# Shaping an antibody Fv against thioredoxin

The binder covers a surface of Eubacteriales thioredoxin where a helical stretch, rich in methionine at one end and charged at the other, lies beside loops and a short piece of strand. Every structure here is computed, and every binding outcome is deduced from those models rather than measured.

Target sequence: MIEEIKNSEEFENEIKSNAIVFADFYATWCMPCKMMSGIIDEIAKEHQEVKFIKIDVDQNTELAIKYNVMSIPTMIIFKNGNTSKTFIGVTDKSEIIAEF

Starting design: VH: DVQLQESGPSLVKPSQTLSLTCSVTGDSIEYGFWSWIRKFPGNRLEYMGFVDNEGDSDYNPSLKSRISITRDTSKNQYYLDLNSVTTEDTATYYCANSTMRYWGQGTLVTVSA VL: DIVLTQSPATLSVTPGNSVSLSCRASQSVGDVLHWYQQKSHESPRLLIKYVSHSISGIPSRFSGSGSGTDFTLSINSVETEDFGMYFCQQGLEFPFTFGGGTKLEIK

The two are predicted to dock like this:
């Protein structure tokens, strides 16, 4: 349901291939990231028009640097290949859905 | 548009179990984290624990042997059970959602003989 | 447990003046530090998340700053509805903990 991105090439392919992409920048040791993943799972189930991807920042440091990810979780909505909205930290479902 | 509401007894005798229900509307408790927090006389807040999207719970170590947080997704409710209460458990009890942006109104529970 | 120490315990202010409330953590909480307001007979109200990030519906006169162990909530031009209790909360390490609060009252 939520695709793990393994490298920059996969990331760029997803951004270019989908009208709306929701990207979750996380780390496996991050308690707030675990909390947010439960919310993202709900949103993904309800919004199949959006492509959901997740990026482990410890495995993809170049992507984290590129998108200036300084806090985790950081979620970014891309529309037609361009960044549309960035969310810092655990964020309520309604705030995210409003930006689709 | 998420609403949470606590319900349960306002008076509990020492050594009994305090049992509260949080009823949730406007969101599904199947997802995210669902919390219990209490506020003691004197304005001290204590995070008690949560139940997560897998139905697993984690508790403040100060309460670990006495506390249970469970859920019933078919009723969209989650519950607090606190065993062996004393007068030191007198507090206002709140339920709250994952981000702790939405809180119930709180329910005062007094532990008294 | 991470202890959050808030100072001052009570802050008296004339409406229209600006104030700063302090929260100090016993160890680094990174940026996972949140601020709440609680008025009498009400539930806590989330004001600021992750040190400095705004919450929809919260007046812009509330702002936050800090990092690591030292954090500040600022209220520009305090209004009469701002009086009440203010709490900080860390969400980095479980169990999550709250500060002891600062009471903001009219001078």
């Amino acid at each position: 349901m939520i695709e793990e991105i393994k490298n920059s090439e996969e990331f760029e392919n997803e951004i270019k291939s989908n009208a709306i992409v929701f990207a979750d920048f996380y780390a496996t040791w991050c308690m707030p990231c675990k909390m947010m993943s439960g919310i993202i799972d709900e949103i993904a189930k309800e919004h199949q028009e959006v492509k959901f991807i997740k990026i482990d920042v410890d495995q993809n440091t170049e992507l984290a640097i590129k998108y200036n990810v300084m806090s985790i979780p950081t979620m970014i909505i891309f529309k037609n290949g361009n960044t549309s909205k960035t969310f810092i930290g655990v964020t309520d479902k309604s705030e995210i859905i409003a930006e689709f | 548009d998420v609403q949470l509401q606590e319900s349960g007894p306002s008076l509990v005798k020492p050594s009994q179990t305090l049992s509260l229900t949080c009823s949730v509307t406007g969101d599904s408790i199947e997802y995210g984290f669902w919390s219990w927090i209490r506020k003691f006389p004197g304005n001290r807040l204590e995070y008690m624990g949560f139940v997560d999207n897998e139905g697993d719970s984690d508790y403040n170590p100060s309460l670990k042997s006495r506390i249970s947080i469970t859920r019933d997704t078919s009723k969209n409710q989650y519950y607090l059970d606190l065993n062996s209460v004393t007068t030191e458990d007198t507090a206002t009890y709140y339920c709250a959602n994952s981000t702790m942006r939405y809180w119930g109104q709180g329910t005062l529970v007094t532990v008294s003989a | 447990d991470i202890v959050l120490t808030q100072s001052p315990a009570t802050l008296s202010v004339t409406p229209g003046n600006s104030v700063s409330l302090s929260c100090r953590a016993s160890q680094s909480v990174g940026d996972v530090l949140h601020w709440y307001q609680q008025k009498s007979h009400e539930s806590p109200r989330l004001l600021i998340k992750y040190v400095s990030h705004s919450i929809s519906g919260i007046p812009s006169r509330f702002s936050g700053s800090g990092s690591g162990t030292d954090f500040t909530l600022s209220i520009n031009s305090v209004e009469t509805e701002d009086f009440g209790m203010y709490f900080c909360q860390q969400g980095l390490e479980f169990p999550f903990t709250f500060g002891g609060g600062t009471k903001l009252e009219i001078k």

Residues are numbered sequentially along each chain, with binder residues called heavy or light. Each step is made on the best design so far, the working design, and judged against it.

## Around the charged helix and the loops

Step 1 combines heavy Y31W, S98A and T99P. Heavy Y31 rests on target E42 and hydrogen-bonds to K45, while heavy S98 grazes target M35 and I39. Heavy T99 lies along target V90, T91 and D92, hydrogen-bonding to the last. Does the trio help or hurt?

Neither, by prediction, so it is not kept. The tryptophan spreads over target D41, E42 and K45, the alanine brushes M35, and the proline keeps only V90. Gains and losses may cancel.

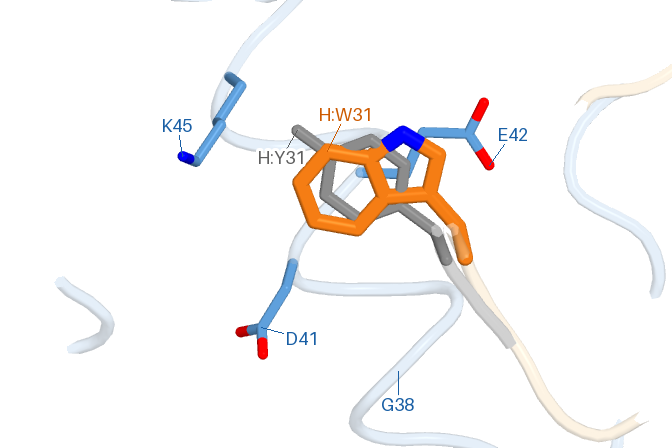
Heavy Y31W, with the old side chain gray, the new one orange, and target D41, E42 and K45 blue. Throughout, dashed lines are the polar contacts of just the one model drawn; the text counts only contacts that most of the models share.

Step 2 is light K49R. This framework lysine hydrogen-bonds to target T91 and the backbone of V90. How does the substitution look for binding?

Very poor; predicted binding deteriorates sharply, and the lysine stays. The model finds no reliable placement for the binder, leaving the new contacts unknown. Arginine preserves the charge, so its broader tip may simply not fit where lysine bonds.

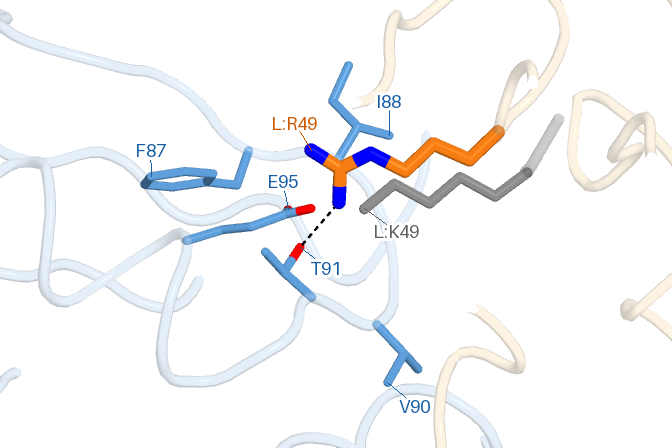
Light K49R with target I88, V90, T91 and E95.

Step 3 joins heavy G32K with light Y50L and F96Y. The glycine skims target G38 and I39, the tyrosine sits on G89, and the phenylalanine meets M31 and M35. Does this variant retain less affinity than the working design?

Yes, it is predicted to retain far less, and it is dropped. No dependable binding geometry emerges. Lysine could crowd the helix, or a hydroxyl could suit the methionines poorly, but neither effect is isolated.

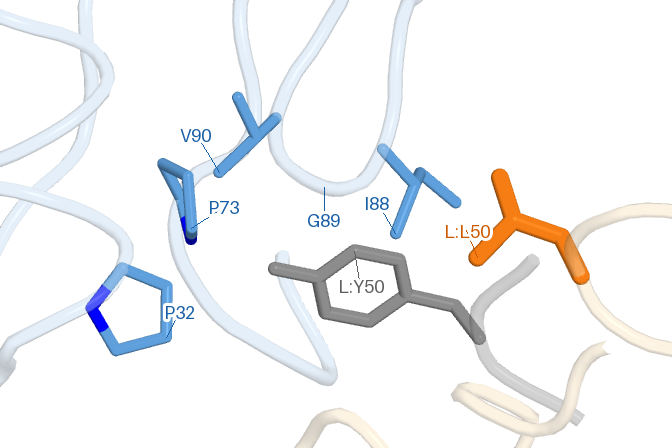
Light Y50L with target I88, G89 and V90.

Step 4 brings heavy N97Q together with light Y50N and G91L. Heavy N97 hydrogen-bonds to target D92, light Y50 covers target G89, and light G91 just reaches target P32. True or false: these substitutions make a weaker binder?

True, a much weaker one in the prediction, and none is kept. The modelled complex is too uncertain to reveal contacts or say which change is responsible.

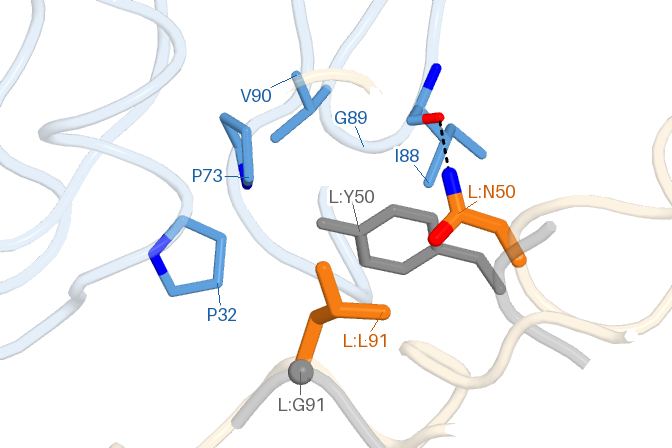
Light Y50N and G91L with target P32, I88 and G89.

Step 5 makes heavy Y31W alone, replacing the tyrosine that touches target E42 and hydrogen-bonds to K45. How would you characterise its effect?

Favourable: predicted binding improves, and heavy W31 enters the working design. The hydrogen bond goes, but the larger ring lies across target D41, E42 and K45. Charged side chains have nonpolar stems, and covering them probably outweighs an exposed hydrogen bond. This suggests that the other two substitutions in step 1, taken together, cancel the gain.

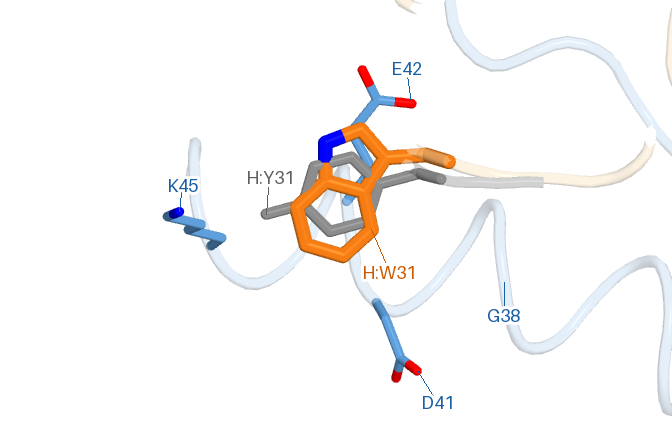
Heavy Y31W with target G38, D41, E42 and K45.

Step 6 is heavy S28T, at a serine in glancing contact with target E42. Does it help or hurt?

Neither; computed binding is about the same, and the serine remains. Threonine touches target E42 just as faintly, so its extra methyl group seems to find little to cover.

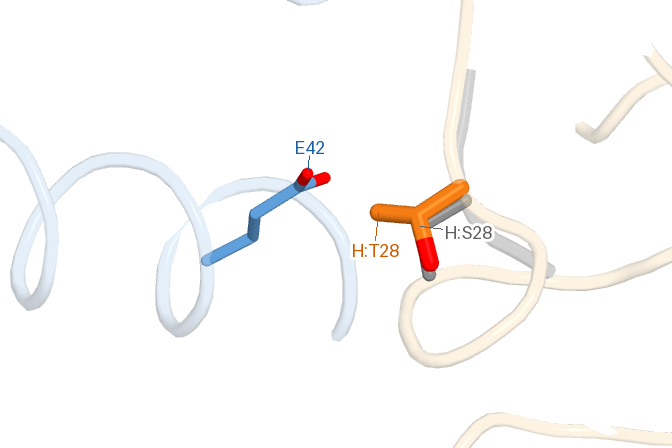
Heavy S28T with target E42.

## The methionine patch and its neighbours

Step 7 combines heavy S98G with light D31N and G91V. In the working design, heavy S98 rests against target I39, light D31 leans on target S71 and hydrogen-bonds to it, and light G91 skims target P32. How does this set look for binding?

Poor; modelled binding falls steeply, and the set is discarded. The new glycine leaves target I39 and only brushes M35, the asparagine keeps just the hydrogen bond to S71, and the valine gains nothing at P32. Looser packing may contribute, though the blame cannot be divided.

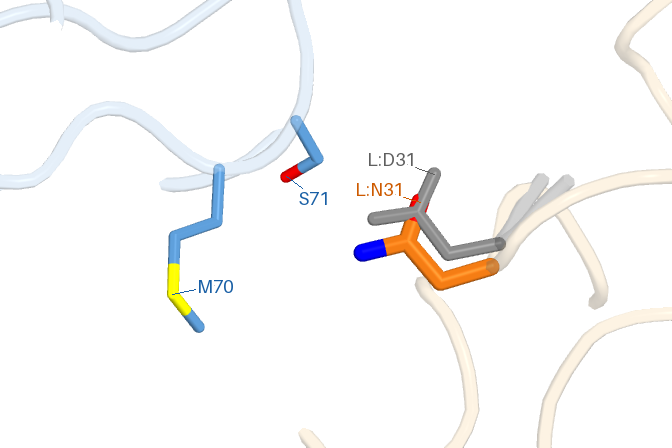
Light D31N with target M70 and S71.

Step 8 makes heavy S98L, enlarging the residue that rests against target I39. Does this variant hold less affinity than the working design?

Yes, far less by prediction, so it is set aside. Leucine reaches target M35, I39 and V90, yet light K49 loses a hydrogen bond that it makes to the backbone of target I88 in the working design. The added bulk may push the binder out of position, even while touching more of the target.

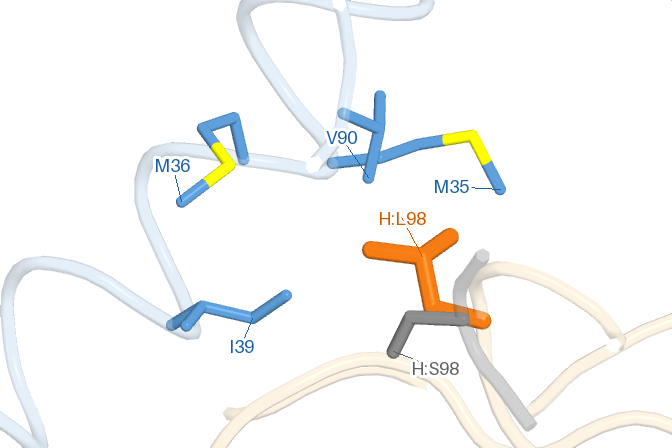
Heavy S98L with target M35, I39 and V90.

Step 9 is heavy F33M, replacing a ring that lies against target K34 and M35. True or false: this weakens the binder?

True, it is predicted to become weaker, and the substitution is not adopted. Methionine holds target M35 but gives up K34, and the bond from light K49 to the backbone of target I88 again disappears. These losses, with nothing gained in return, may explain the decline.

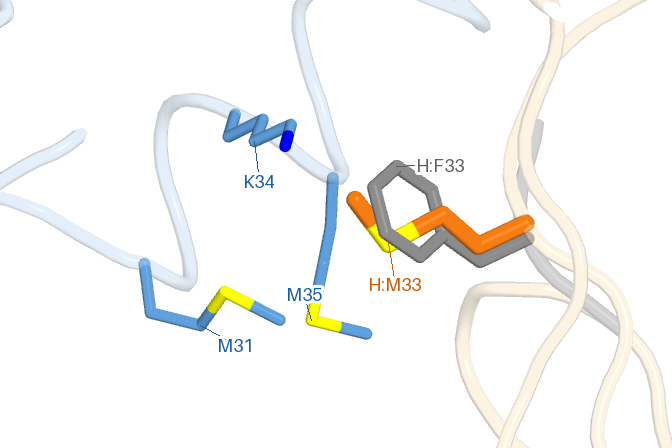
Heavy F33M with target M31, K34 and M35.

Step 10 is light D31G. The aspartate sits against target S71 and hydrogen-bonds to it. What is the effect on binding?

Unfavourable: predicted binding suffers, so the aspartate stays. Glycine makes no lasting contact. Light V32 settles onto target P32 and light Y50 gains a hydrogen bond to the backbone of target V90, but these apparently cannot replace the polar link to S71.

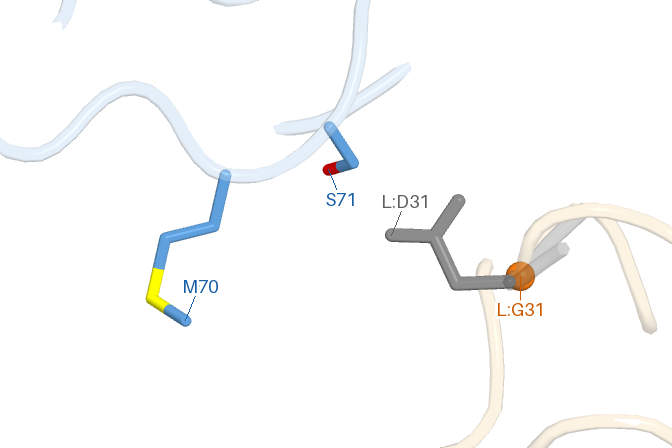
Light D31G with target M70 and S71.

Step 11 makes light F96M, where the ring presses on target M31 and M35. Does it help or hurt?

It hurts predicted binding, and the phenylalanine is retained. Methionine touches the same target residues, so the contacts do not explain the result. A rigid ring may give those flexible side chains a firmer surface.

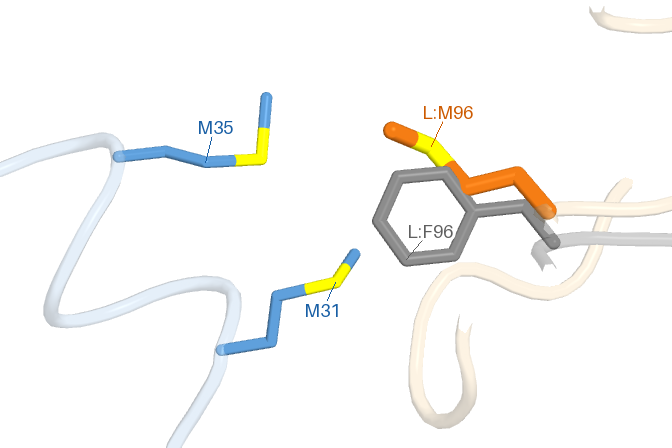
Light F96M with target M31 and M35.

Step 12 combines heavy F33Y and D52Q with light Y50F. Heavy F33 meets target K34 and M35, heavy D52 has no consistent partner on the target, and light Y50 covers target I88 and G89. How do the prospects for binding look?

Very poor; computed binding deteriorates greatly, and the working design stands. The model cannot place the binder with confidence, so the cause is unresolved, modest though each change appears.

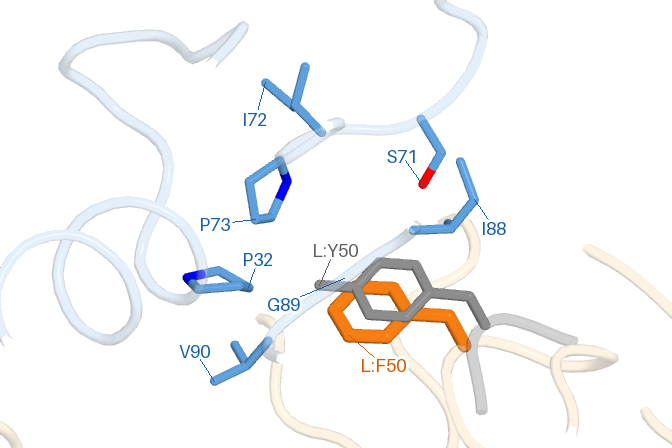
Light Y50F with target I88, G89 and V90.

Step 13 makes heavy F33T, N53H and S98T. The phenylalanine lies against target K34 and M35, the asparagine grazes G38, and the serine rests on I39. Does this variant retain less affinity than the working design?

No, it is predicted to hold more, and all three substitutions are carried forward. Heavy T33 only skims target M35, but heavy H53 settles on target G38, and heavy T98 meets both target M35 and I39. Glycine leaves room on a helix for a ring, and threonine may fill space without the crowding suspected for leucine. Such gains could offset the lost phenylalanine, although no single substitution can be credited.

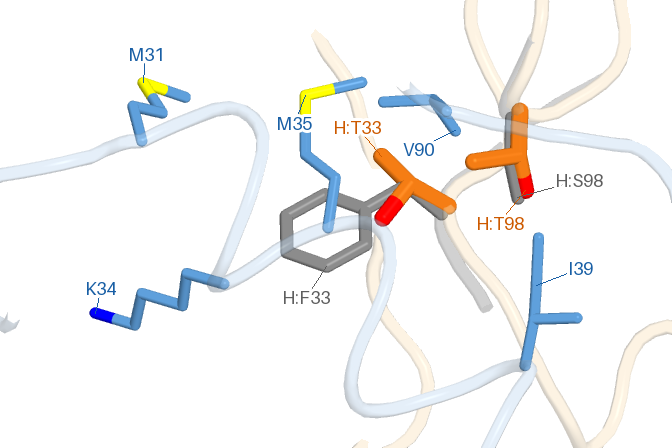
Heavy S98T and F33T with target K34, M35 and I39.

## The strand and the adjoining loop

Step 14 joins heavy G32N and Y102E with light Y50H. Heavy G32 brushes target G38 and I39, heavy Y102 leans on target D92, and light Y50 covers target I88 and G89. True or false: the binder becomes weaker?

True, much weaker by prediction, and the set is dropped. The asparagine grazes target I39, the glutamate loses touch with the target, and the histidine trades packing for a hydrogen bond to the backbone of I88. Heavy T33 also makes fuller contact with target M35. Lost packing and repulsion between the glutamate and target D92 are plausible causes, but cannot be separated.

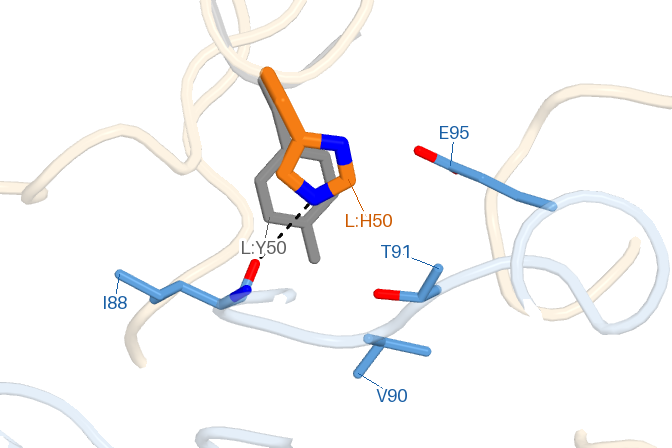
Light Y50H with target I88, V90 and T91, the old binder laid onto the new pose.

Step 15 is light S52A, at a serine with no persistent target contact. How would you describe its effect?

Neutral: predicted binding is essentially unaltered, and the serine stays. Alanine does not engage the target either, which probably explains the indifference.

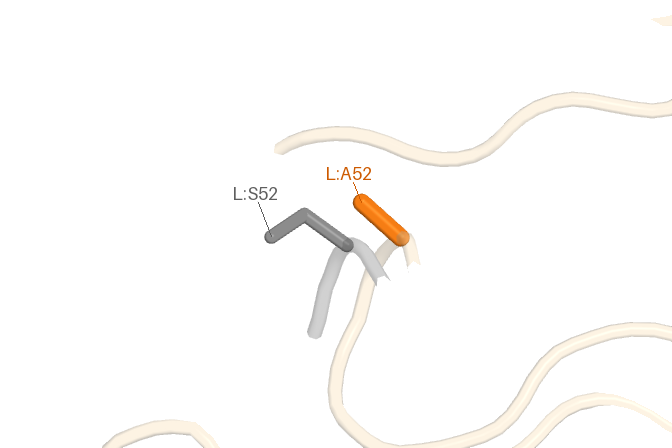
Light S52A, with no target residue near enough to draw.

Step 16 makes light Y50M, replacing the ring that covers target I88 and G89. Does it help or hurt?

It helps predicted binding and joins the working design. Methionine covers the same residues, so the contacts alone give no reason; its flexible, nonpolar chain may follow this surface more closely. Leucine, asparagine, phenylalanine and histidine appear here only alongside other substitutions, leaving their own effects unknown.

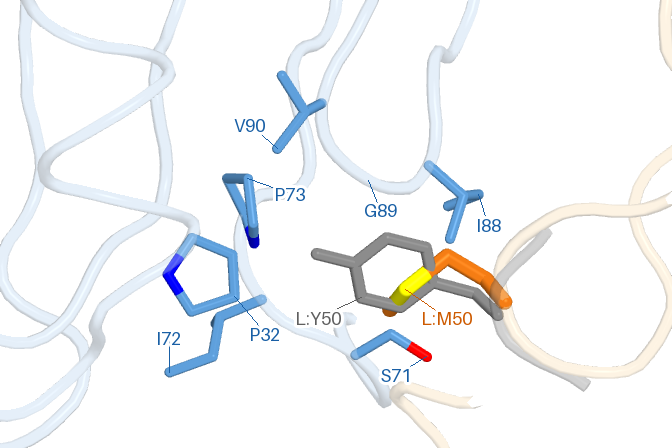
Light Y50M with target I88, G89 and V90.

## The whole interface

The best design overall carries heavy Y31W, F33T, N53H and S98T with light Y50M. It is predicted to bind far better than the starting design, and its interface is modelled with confidence.

Final design: VH: DVQLQESGPSLVKPSQTLSLTCSVTGDSIEWGTWSWIRKFPGNRLEYMGFVDHEGDSDYNPSLKSRISITRDTSKNQYYLDLNSVTTEDTATYYCANTTMRYWGQGTLVTVSA VL: DIVLTQSPATLSVTPGNSVSLSCRASQSVGDVLHWYQQKSHESPRLLIKMVSHSISGIPSRFSGSGSGTDFTLSINSVETEDFGMYFCQQGLEFPFTFGGGTKLEIK

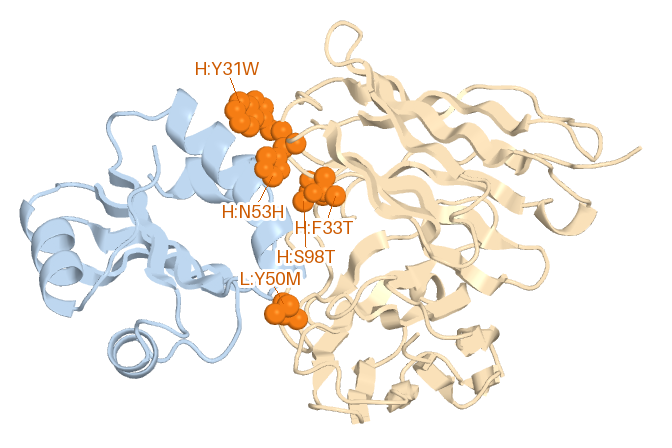
The final complex, with the target pale blue, the binder pale orange, and side chains that differ from the start as orange spheres.

Along the helix, the predictions favour well-fitted packing: a broad tryptophan at heavy 31 over target D41, E42 and K45, and phenylalanine at light 96 against target M31 and M35. Histidine at heavy 53, on target G38, and compact threonine at heavy 98, on target M35 and I39, are favoured as a set with heavy T33. Over target I88 and G89, methionine is preferred to tyrosine at light 50.

At the loops, the models favour precise polar partners: lysine at light 49 for target T91 and the nearby backbone, and aspartate at light 31 for target S71. Heavy N97, T99 and Y102 surround target D92 in the best design, though none is tested alone.

The predictions argue against arginine at light 49, glycine at light 31, the bulk of leucine at heavy 98, and methionine in place of phenylalanine at light 96 or heavy 33. On this surface, they appear to reward the size and shape that fit each position more than extra contact alone.